# Reading a nanobody interface on TccZ

The target is the insecticidal toxin complex protein TccZ from an unclassified Brenneria, possibly one domain of it: MKILSTIVISLISFSSISHAAVNGLAMTTKNDKIILSLDCINAVNKIEPEPGVLDSVHFMLDKPCSEQLSAFTVKNVGSTMTIEYKEARVWSGLIVSKLSSNFSISSSSANQMILRQLLTDAEKK

The starting binder is a nanobody: EVQLVESGGGLVQPGGSLRLSCAASGFTVRSYFMAWFRQAPGKEREGVSGINPGDGKAYYADSVKGRFTISSDNAKNTVYLQMNSLRPEDTAVYYCARPRGRTPSVISDADFAYWGKGTLVTVSS

The two are predicted to dock like this:
């Protein structure tokens, strides 16, 4: 009868925190996670060499987001980071030094729709 | 003119080894953060490994740590990727890349400006 008590505690603890719909960029490594709120993302600028051809998206962060990202990336140098938006994968990459107030994500067919949604949502605020 | 030429790809059985070479011209590999990327069929291009200019510190994606080794030979102006214990999921076109300027904070497609044509690695039983 030990399984029932553990399951109840585990489900309550994890389900409300891990995958709640998040208004922000979720950034995860193997052992660590943060969420950057859209409220502290100053601008999201698209790079389109031709109309409708999204090449990349450049993020500019306020101090709250920049400080979170800097602390996270310093702690996690040498780890692969995954970025998600609205629970869809946006980008993954190897952290080799601190990130701060600026970074870019390249577009691909796999992430273009979610990057366009992010551009739209960031402009509304 | 900056050029990057990859070689050493081929067909190999699971558990096998390959050594990729990236011959560089138009710049000195010691002066730049050099990186390997790969692109599997139907997937976006991902960073695999990087090597710092100067101190030669190496970085690896979590999926390849302990199996792959990046190195450089400054006299030959060449970067290598030694791939051991190869798995079917390592099947991809492998690219050598250089950033436009200084070391990026992440190994991300968006931060690299110069690319080779790639070399195909197939790991198949």
């Amino acid at each position: 009868m030990k399984i029932l008590s553990t399951i109840v505690i585990s489900l309550i603890s994890f389900s409300s925190i891990s995958h709640a719909a998040v208004n922000g960029l979720a950034m995860t490594t193997k052992n660590d996670k943060i969420i950057l709120s859209l409220d502290c993302i100053n601008a999201v600028n698209k790079i389109e060499p031709e109309p409708g051809v999204l090449d990349s998206v450049h993020f500019m962060l306020d101090k709250p987001c920049s400080e979170q990202l800097s602390a996270f990336t310093v702690k996690n140098v040498g780890s692969t980071m995954t970025i998600e938006y609205k629970e869809a994968r946006v980008w993954s990459g190897l952290i080799v030094s601190k990130l701060s107030s600026n970074f870019s994500i390249s577009s691909s067919s796999a992430n273009q729709m979610i990057l366009r949604q992010l551009l739209t949502d960031a402009e509304k605020k | 003119e900056v050029q990057l030429v990859e070689s050493g790809g081929g067909l190999v059985q699971p558990g096998g080894s390959l050594r990729l070479s990236c011959a560089a011209s138009g710049f000195t590999v010691r002066s730049y953060f050099m990186a390997w990327f790969r692109q599997a069929p139907g997937k976006e291009r991902e960073g695999v490994s990087g090597i710092n200019p100067g101190d030669g510190k190496a970085y690896y994606a979590d999926s390849v740590k302990g199996r792959f080794t990046i190195s450089s030979d400054n006299a030959k102006n060449t970067v290598y990727l030694q791939m051991n214990s190869l798995r079917p999921e390592d099947t991809a076109v492998y690219y050598c890349a250089r950033p436009r300027g200084r070391t990026p904070s992440v190994i991300s497609d968006a931060d690299f400006a110069y690319w080779g044509k790639g070399t195909l690695v197939t790991v198949s039983s």

Residues are numbered sequentially along each chain, without an antibody numbering scheme. All structures and binding outcomes here are computed, and none has been tested by experiment.

The site centres on the target's stretch from W91 to L99. The binder's CDR3 runs alongside it, pairing backbones through S105 and I107. The binder's F33 in CDR1 rests on target V96, and its Y59 in CDR2 on target L94 and V96. Each mutant is compared with the incumbent, the best design so far.

## 1. P104V and I107V

Are these CDR3 edits expected to raise or lower affinity?

Result: Neither, so the starting design stays.

Binder P104 only grazes target V96 and S97, whereas valine makes a backbone hydrogen bond to S97. The shorter binder V107 keeps its backbone pairing and packing with target L94 but loses V96. The gain and loss may cancel.

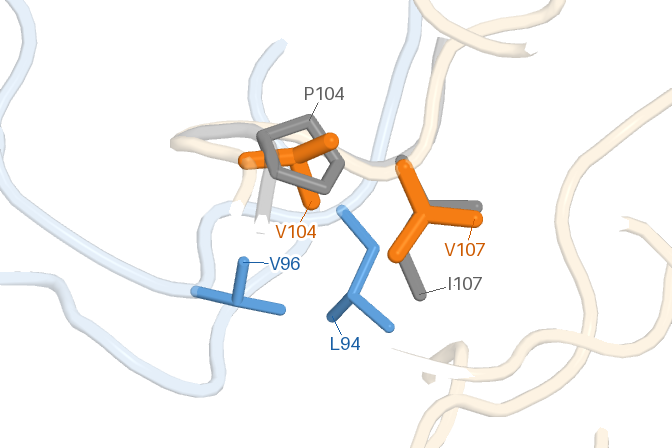
P104V and I107V near target L94 and V96, with old side chains gray, new ones orange and target residues blue. Each close-up shows one of several predicted models, with close polar atoms joined by dashes; a bond that most other predictions lack is treated as absent in the text.

## 2. S105Y

Is S105Y predicted to bind better than the incumbent, worse, or the same?

Result: Far worse.

Binder S105 pairs with the backbone of target V96 and S97, hydrogen-bonds to S97 and the K98 backbone, and touches L99. With tyrosine, no reliable pose emerges. A large ring probably cannot fit where serine nestles against this loop.

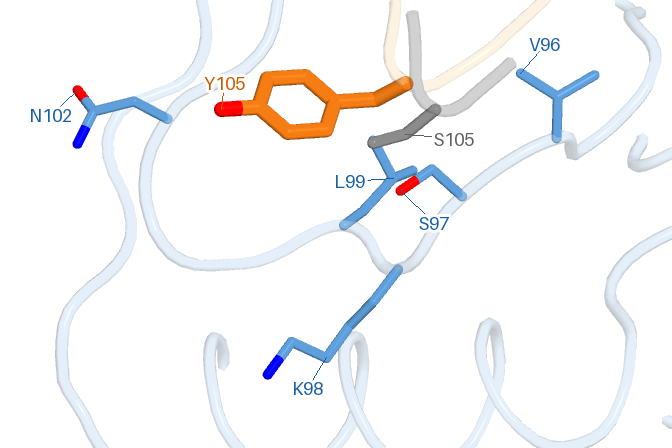
S105Y with target V96, S97, K98 and L99.

## 3. S105R and S108V

Where does this mutant stand against the incumbent in predicted binding?

Result: Far behind.

Arginine puts a long, charged chain into binder S105's close hydrogen-bond network, while valine removes the hydroxyl that binder S108 offers target W91. The complex cannot be placed with confidence, and either edit could be responsible.

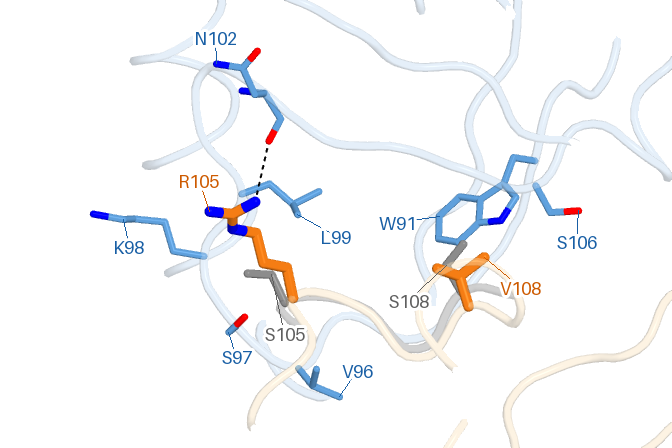
S105R and S108V with target W91, V96, S97 and K98.

## 4. I107F and S108W

Might this pair be expected to bind more poorly?

Result: Yes, much more poorly.

In the incumbent, binder I107 lies on target L94 and V96, and binder S108 against target W91. With both enlarged to aromatics, the pose becomes uncertain. Crowding is plausible, though we cannot say at which position.

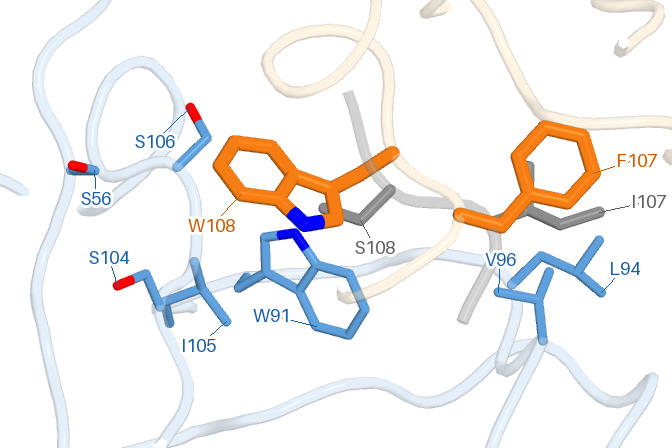
I107F and S108W with target W91, L94 and V96.

## 5. Y59F

Is Y59F expected to strengthen or weaken binding?

Result: To weaken it.

Phenylalanine packs against target L94 and V96 just as the binder's tyrosine does. Only the hydroxyl is gone, which suggests it matters, although the contacts do not show how.

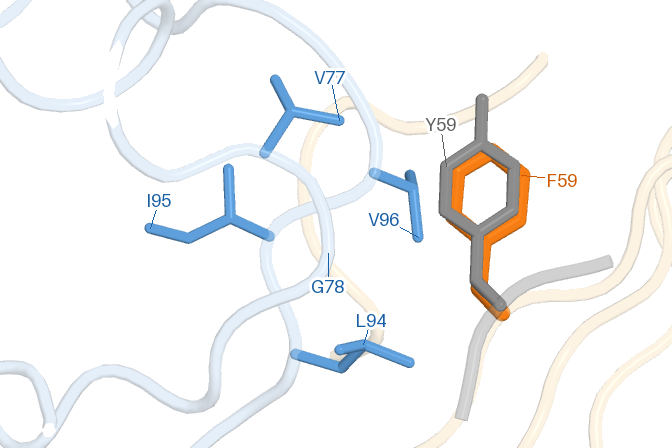
Y59F with target V77, L94 and V96.

## 6. I107S and S108A

Is predicted binding better, worse or unchanged with this pair?

Result: Much worse.

Serine strips away the binder's hydrophobic cover for target L94 and V96, and alanine cannot make the side-chain hydrogen bond to target W91. No dependable pose remains, and the two losses cannot be separated.

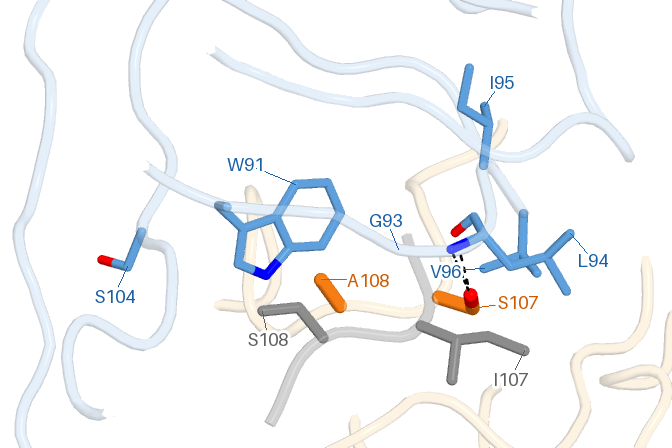
I107S and S108A with target W91, L94 and V96.

## 7. P104V

Where does P104V alone fall relative to the incumbent?

Result: About level in predicted binding, so it is not kept.

Valine again bonds through its backbone to target S97, perhaps using the amide hydrogen that proline lacks. Binder Y59 gains target V77 and a hydrogen bond to the V96 backbone, and binder V106 reaches target L94. However, binder D62 loses its backbone bond to target T80.

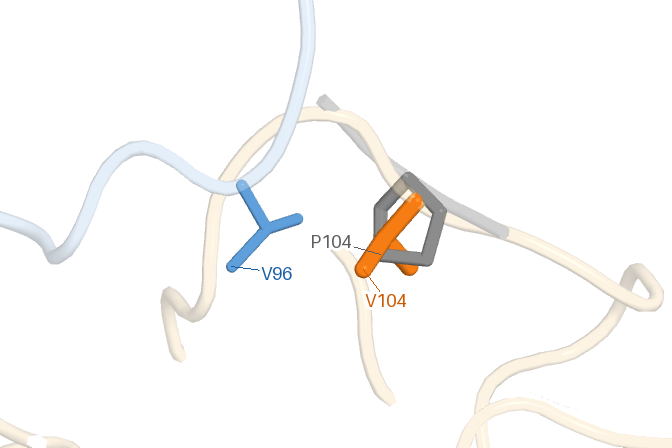
P104V beside target V96.

## 8. V106Y and D109Q

Should we expect poorer binding from these two edits?

Result: Yes, far poorer.

Binder V106 sits among target W91, I95 and L99, while binder D109 only brushes target S106. The mutant has no convincing pose. Tyrosine overfilling valine's hydrophobic niche is the likelier cause, but neither edit is tested alone.

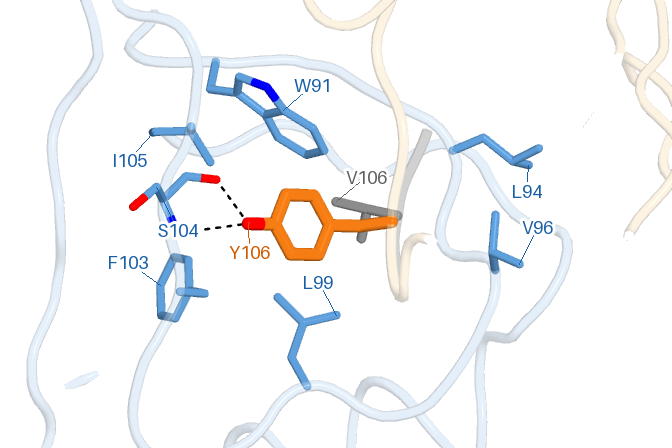
V106Y with target W91, L94, V96 and L99.

## 9. Y59M

Is Y59M expected to enhance or reduce affinity?

Result: To reduce it sharply.

Methionine keeps the binder's contacts with target L94 and V96 and even adds V77, so contacts alone do not explain the drop. Together with Y59F, it suggests that both the rigid ring and the hydroxyl contribute.

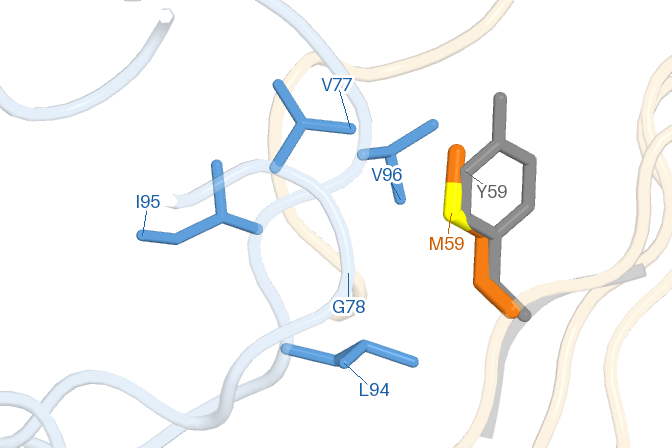
Y59M with target V77, L94 and V96.

## 10. S108V

Is S108V by itself modelled as better, worse or the same?

Result: Far worse.

Binder S108 both touches and hydrogen-bonds to target W91. Valine is branched and nonpolar, and this edit alone is enough to leave the pose unresolved. The position seems to need a polar partner for the tryptophan.

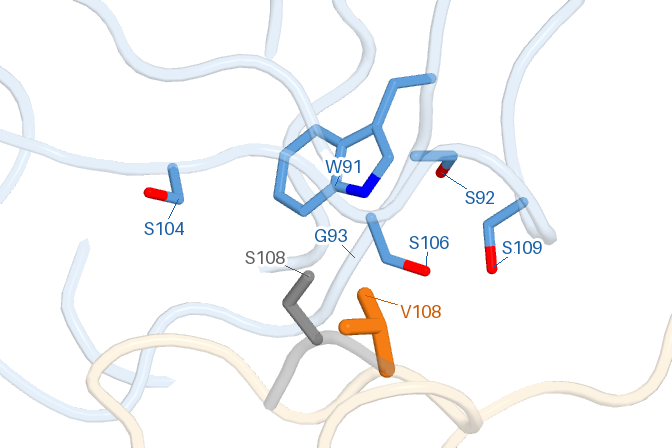
S108V with target W91, S104 and S106.

## 11. S108D

Where does S108D stand against the incumbent?

Result: Ahead in predicted binding, and it becomes the incumbent.

Aspartate retains serine's hydrogen bond and packing with target W91. It also meets target S106, hydrogen-bonding to both side chain and backbone, while binder Y59 picks up target V77. A carboxylate can accept several hydrogen bonds at once, which probably suits this cluster of donors.

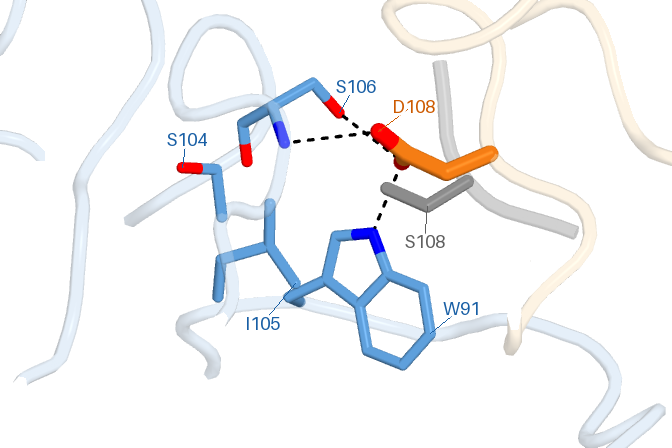
S108D with target W91, I105 and S106.

## 12. P104V

With D108 in place, might P104V be expected to bind more poorly?

Result: No, it should bind better, and it joins S108D in the incumbent.

Valine, like proline, only skims target V96 and S97, so the contacts offer no explanation. The same edit was neutral earlier, which suggests that its value depends on the rest of the binder's loop.

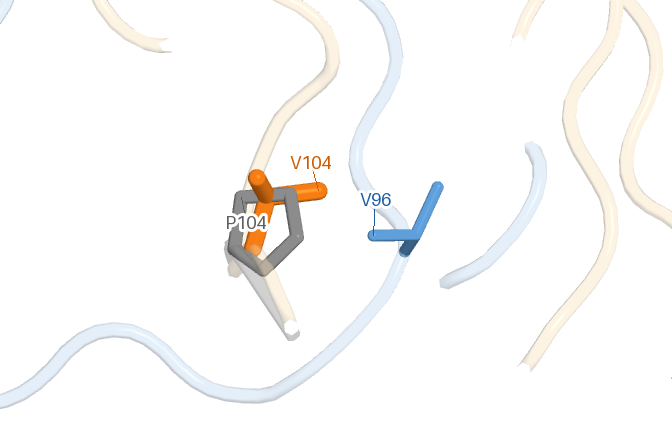
P104V next to target V96.

## 13. I107V and D109E

Are these edits expected to raise or lower affinity?

Result: To raise it, and both are carried forward.

Binder V107 holds its backbone pairing and packing with target L94 while giving up V96. Binder E109 rests on target L54, as aspartate does in the incumbent. No new contact accounts for the gain, and neither edit can claim it alone.

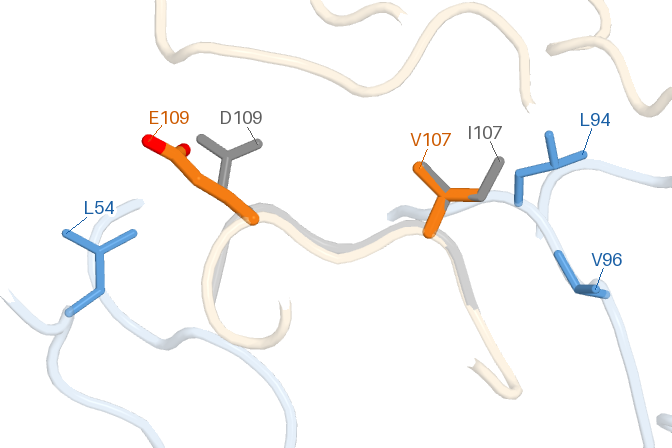
I107V and D109E with target L54, L94 and V96.

## 14. V107I and D108G

Is this mutant predicted to be better, worse or the same?

Result: Far worse.

Isoleucine meets target L94 just as valine does. Glycine abandons the hydrogen bonds to target W91 and S106 and hardly reaches the surface. The binder shifts, and its E44, Y59 and D62 lose contacts with target S109, V77 and T80, respectively. Since earlier incumbents carried I107, glycine is the likelier cause.

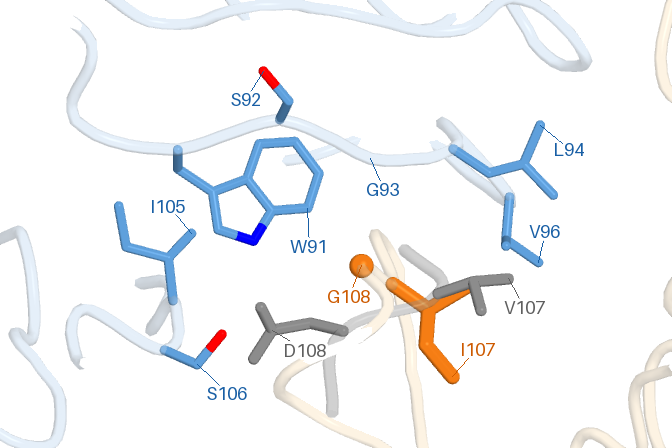
V107I and D108G with target W91, L94 and S106.

## 15. F33M

Where does F33M fall in predicted binding?

Result: Behind the incumbent.

Methionine still touches target V96, as the binder's phenylalanine does. A flexible chain may cover that valine less firmly than a flat ring.

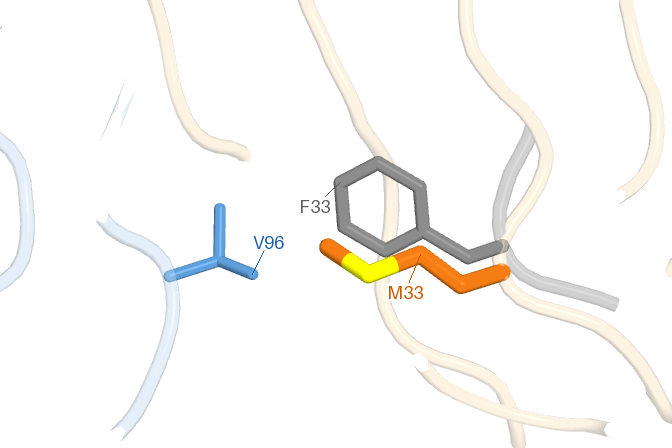
F33M beside target V96.

## 16. Y59D and V107P

Might this pair be expected to bind more poorly?

Result: Yes, by a wide margin.

Aspartate brings a charge to where binder Y59 covers target V77, L94 and V96. Proline removes the amide hydrogen available to binder V107 for pairing with target L94. Either could explain why no trustworthy pose is found.

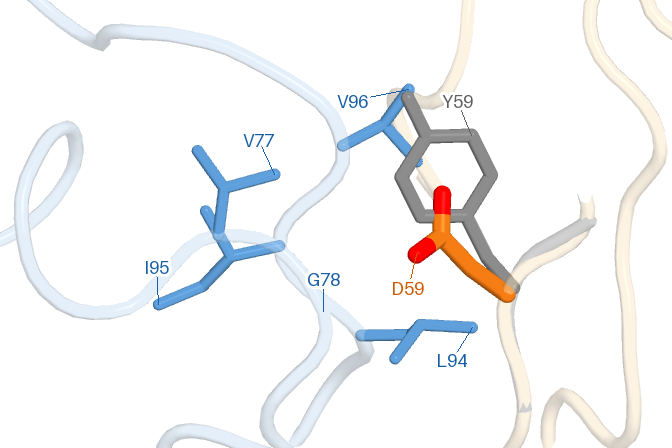
Y59D, laid onto the earlier design's pose, with target V77, L94 and V96.

## 17. F33V

Is F33V expected to strengthen or weaken binding?

Result: To weaken it greatly.

Valine loses phenylalanine's hold on target V96 and makes no lasting contact, presumably because it is too short. Binder V104 gains a backbone bond to target S97 and binder V106 reaches target L94, but binder D62 loses its backbone bond to target T80.

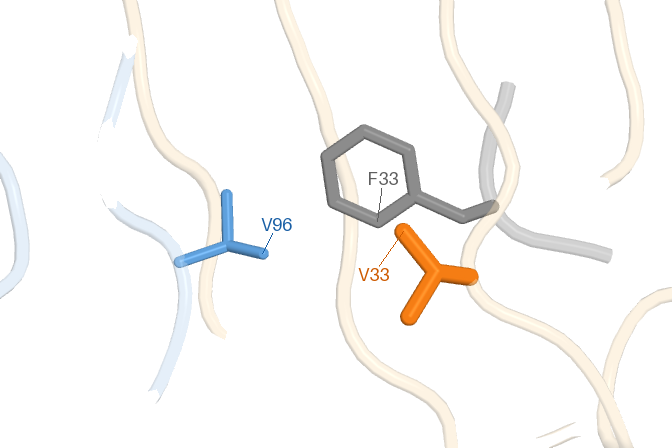
F33V beside target V96.

## What this target wants

The best design is mutant 13, carrying P104V, I107V, S108D and D109E. It has a confidently modelled interface and is predicted to bind far better than the start.

Its sequence is: EVQLVESGGGLVQPGGSLRLSCAASGFTVRSYFMAWFRQAPGKEREGVSGINPGDGKAYYADSVKGRFTISSDNAKNTVYLQMNSLRPEDTAVYYCARPRGRTVSVVDEADFAYWGKGTLVTVSS

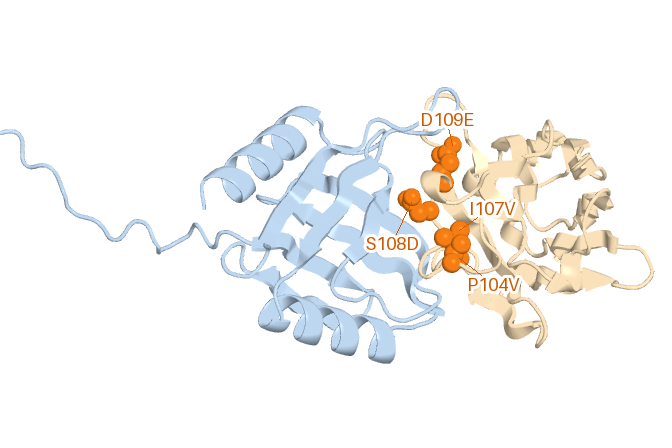
The final complex, with the target pale blue, the binder pale orange and side chains that differ from the start as orange spheres.

The predictions favor a CDR3 that pairs its backbone with target L94, V96 and S97. Along it, they favor a small, polar serine at binder 105, a compact hydrophobic valine at 106, and valine or isoleucine at 107. Binder 108 does best with a hydrogen-bond acceptor, especially aspartate bridging target W91 and S106. Binder V104 helps once D108 is present, and E109 is supported only together with V107.

Outside CDR3, the predictions favor aromatic cover for the target's hydrophobic patch, with binder F33 on target V96 and binder Y59 on target V77, L94 and V96. The framework's D62 and K65 add hydrogen bonds to target T80 and G78, though neither is varied here.

The things to avoid in the binder are bulk at 105, a nonpolar residue at 108 and loss of either aromatic ring. Large rings at 106 or 107, and serine or proline at 107, also look unfavorable, but that evidence comes only from paired edits.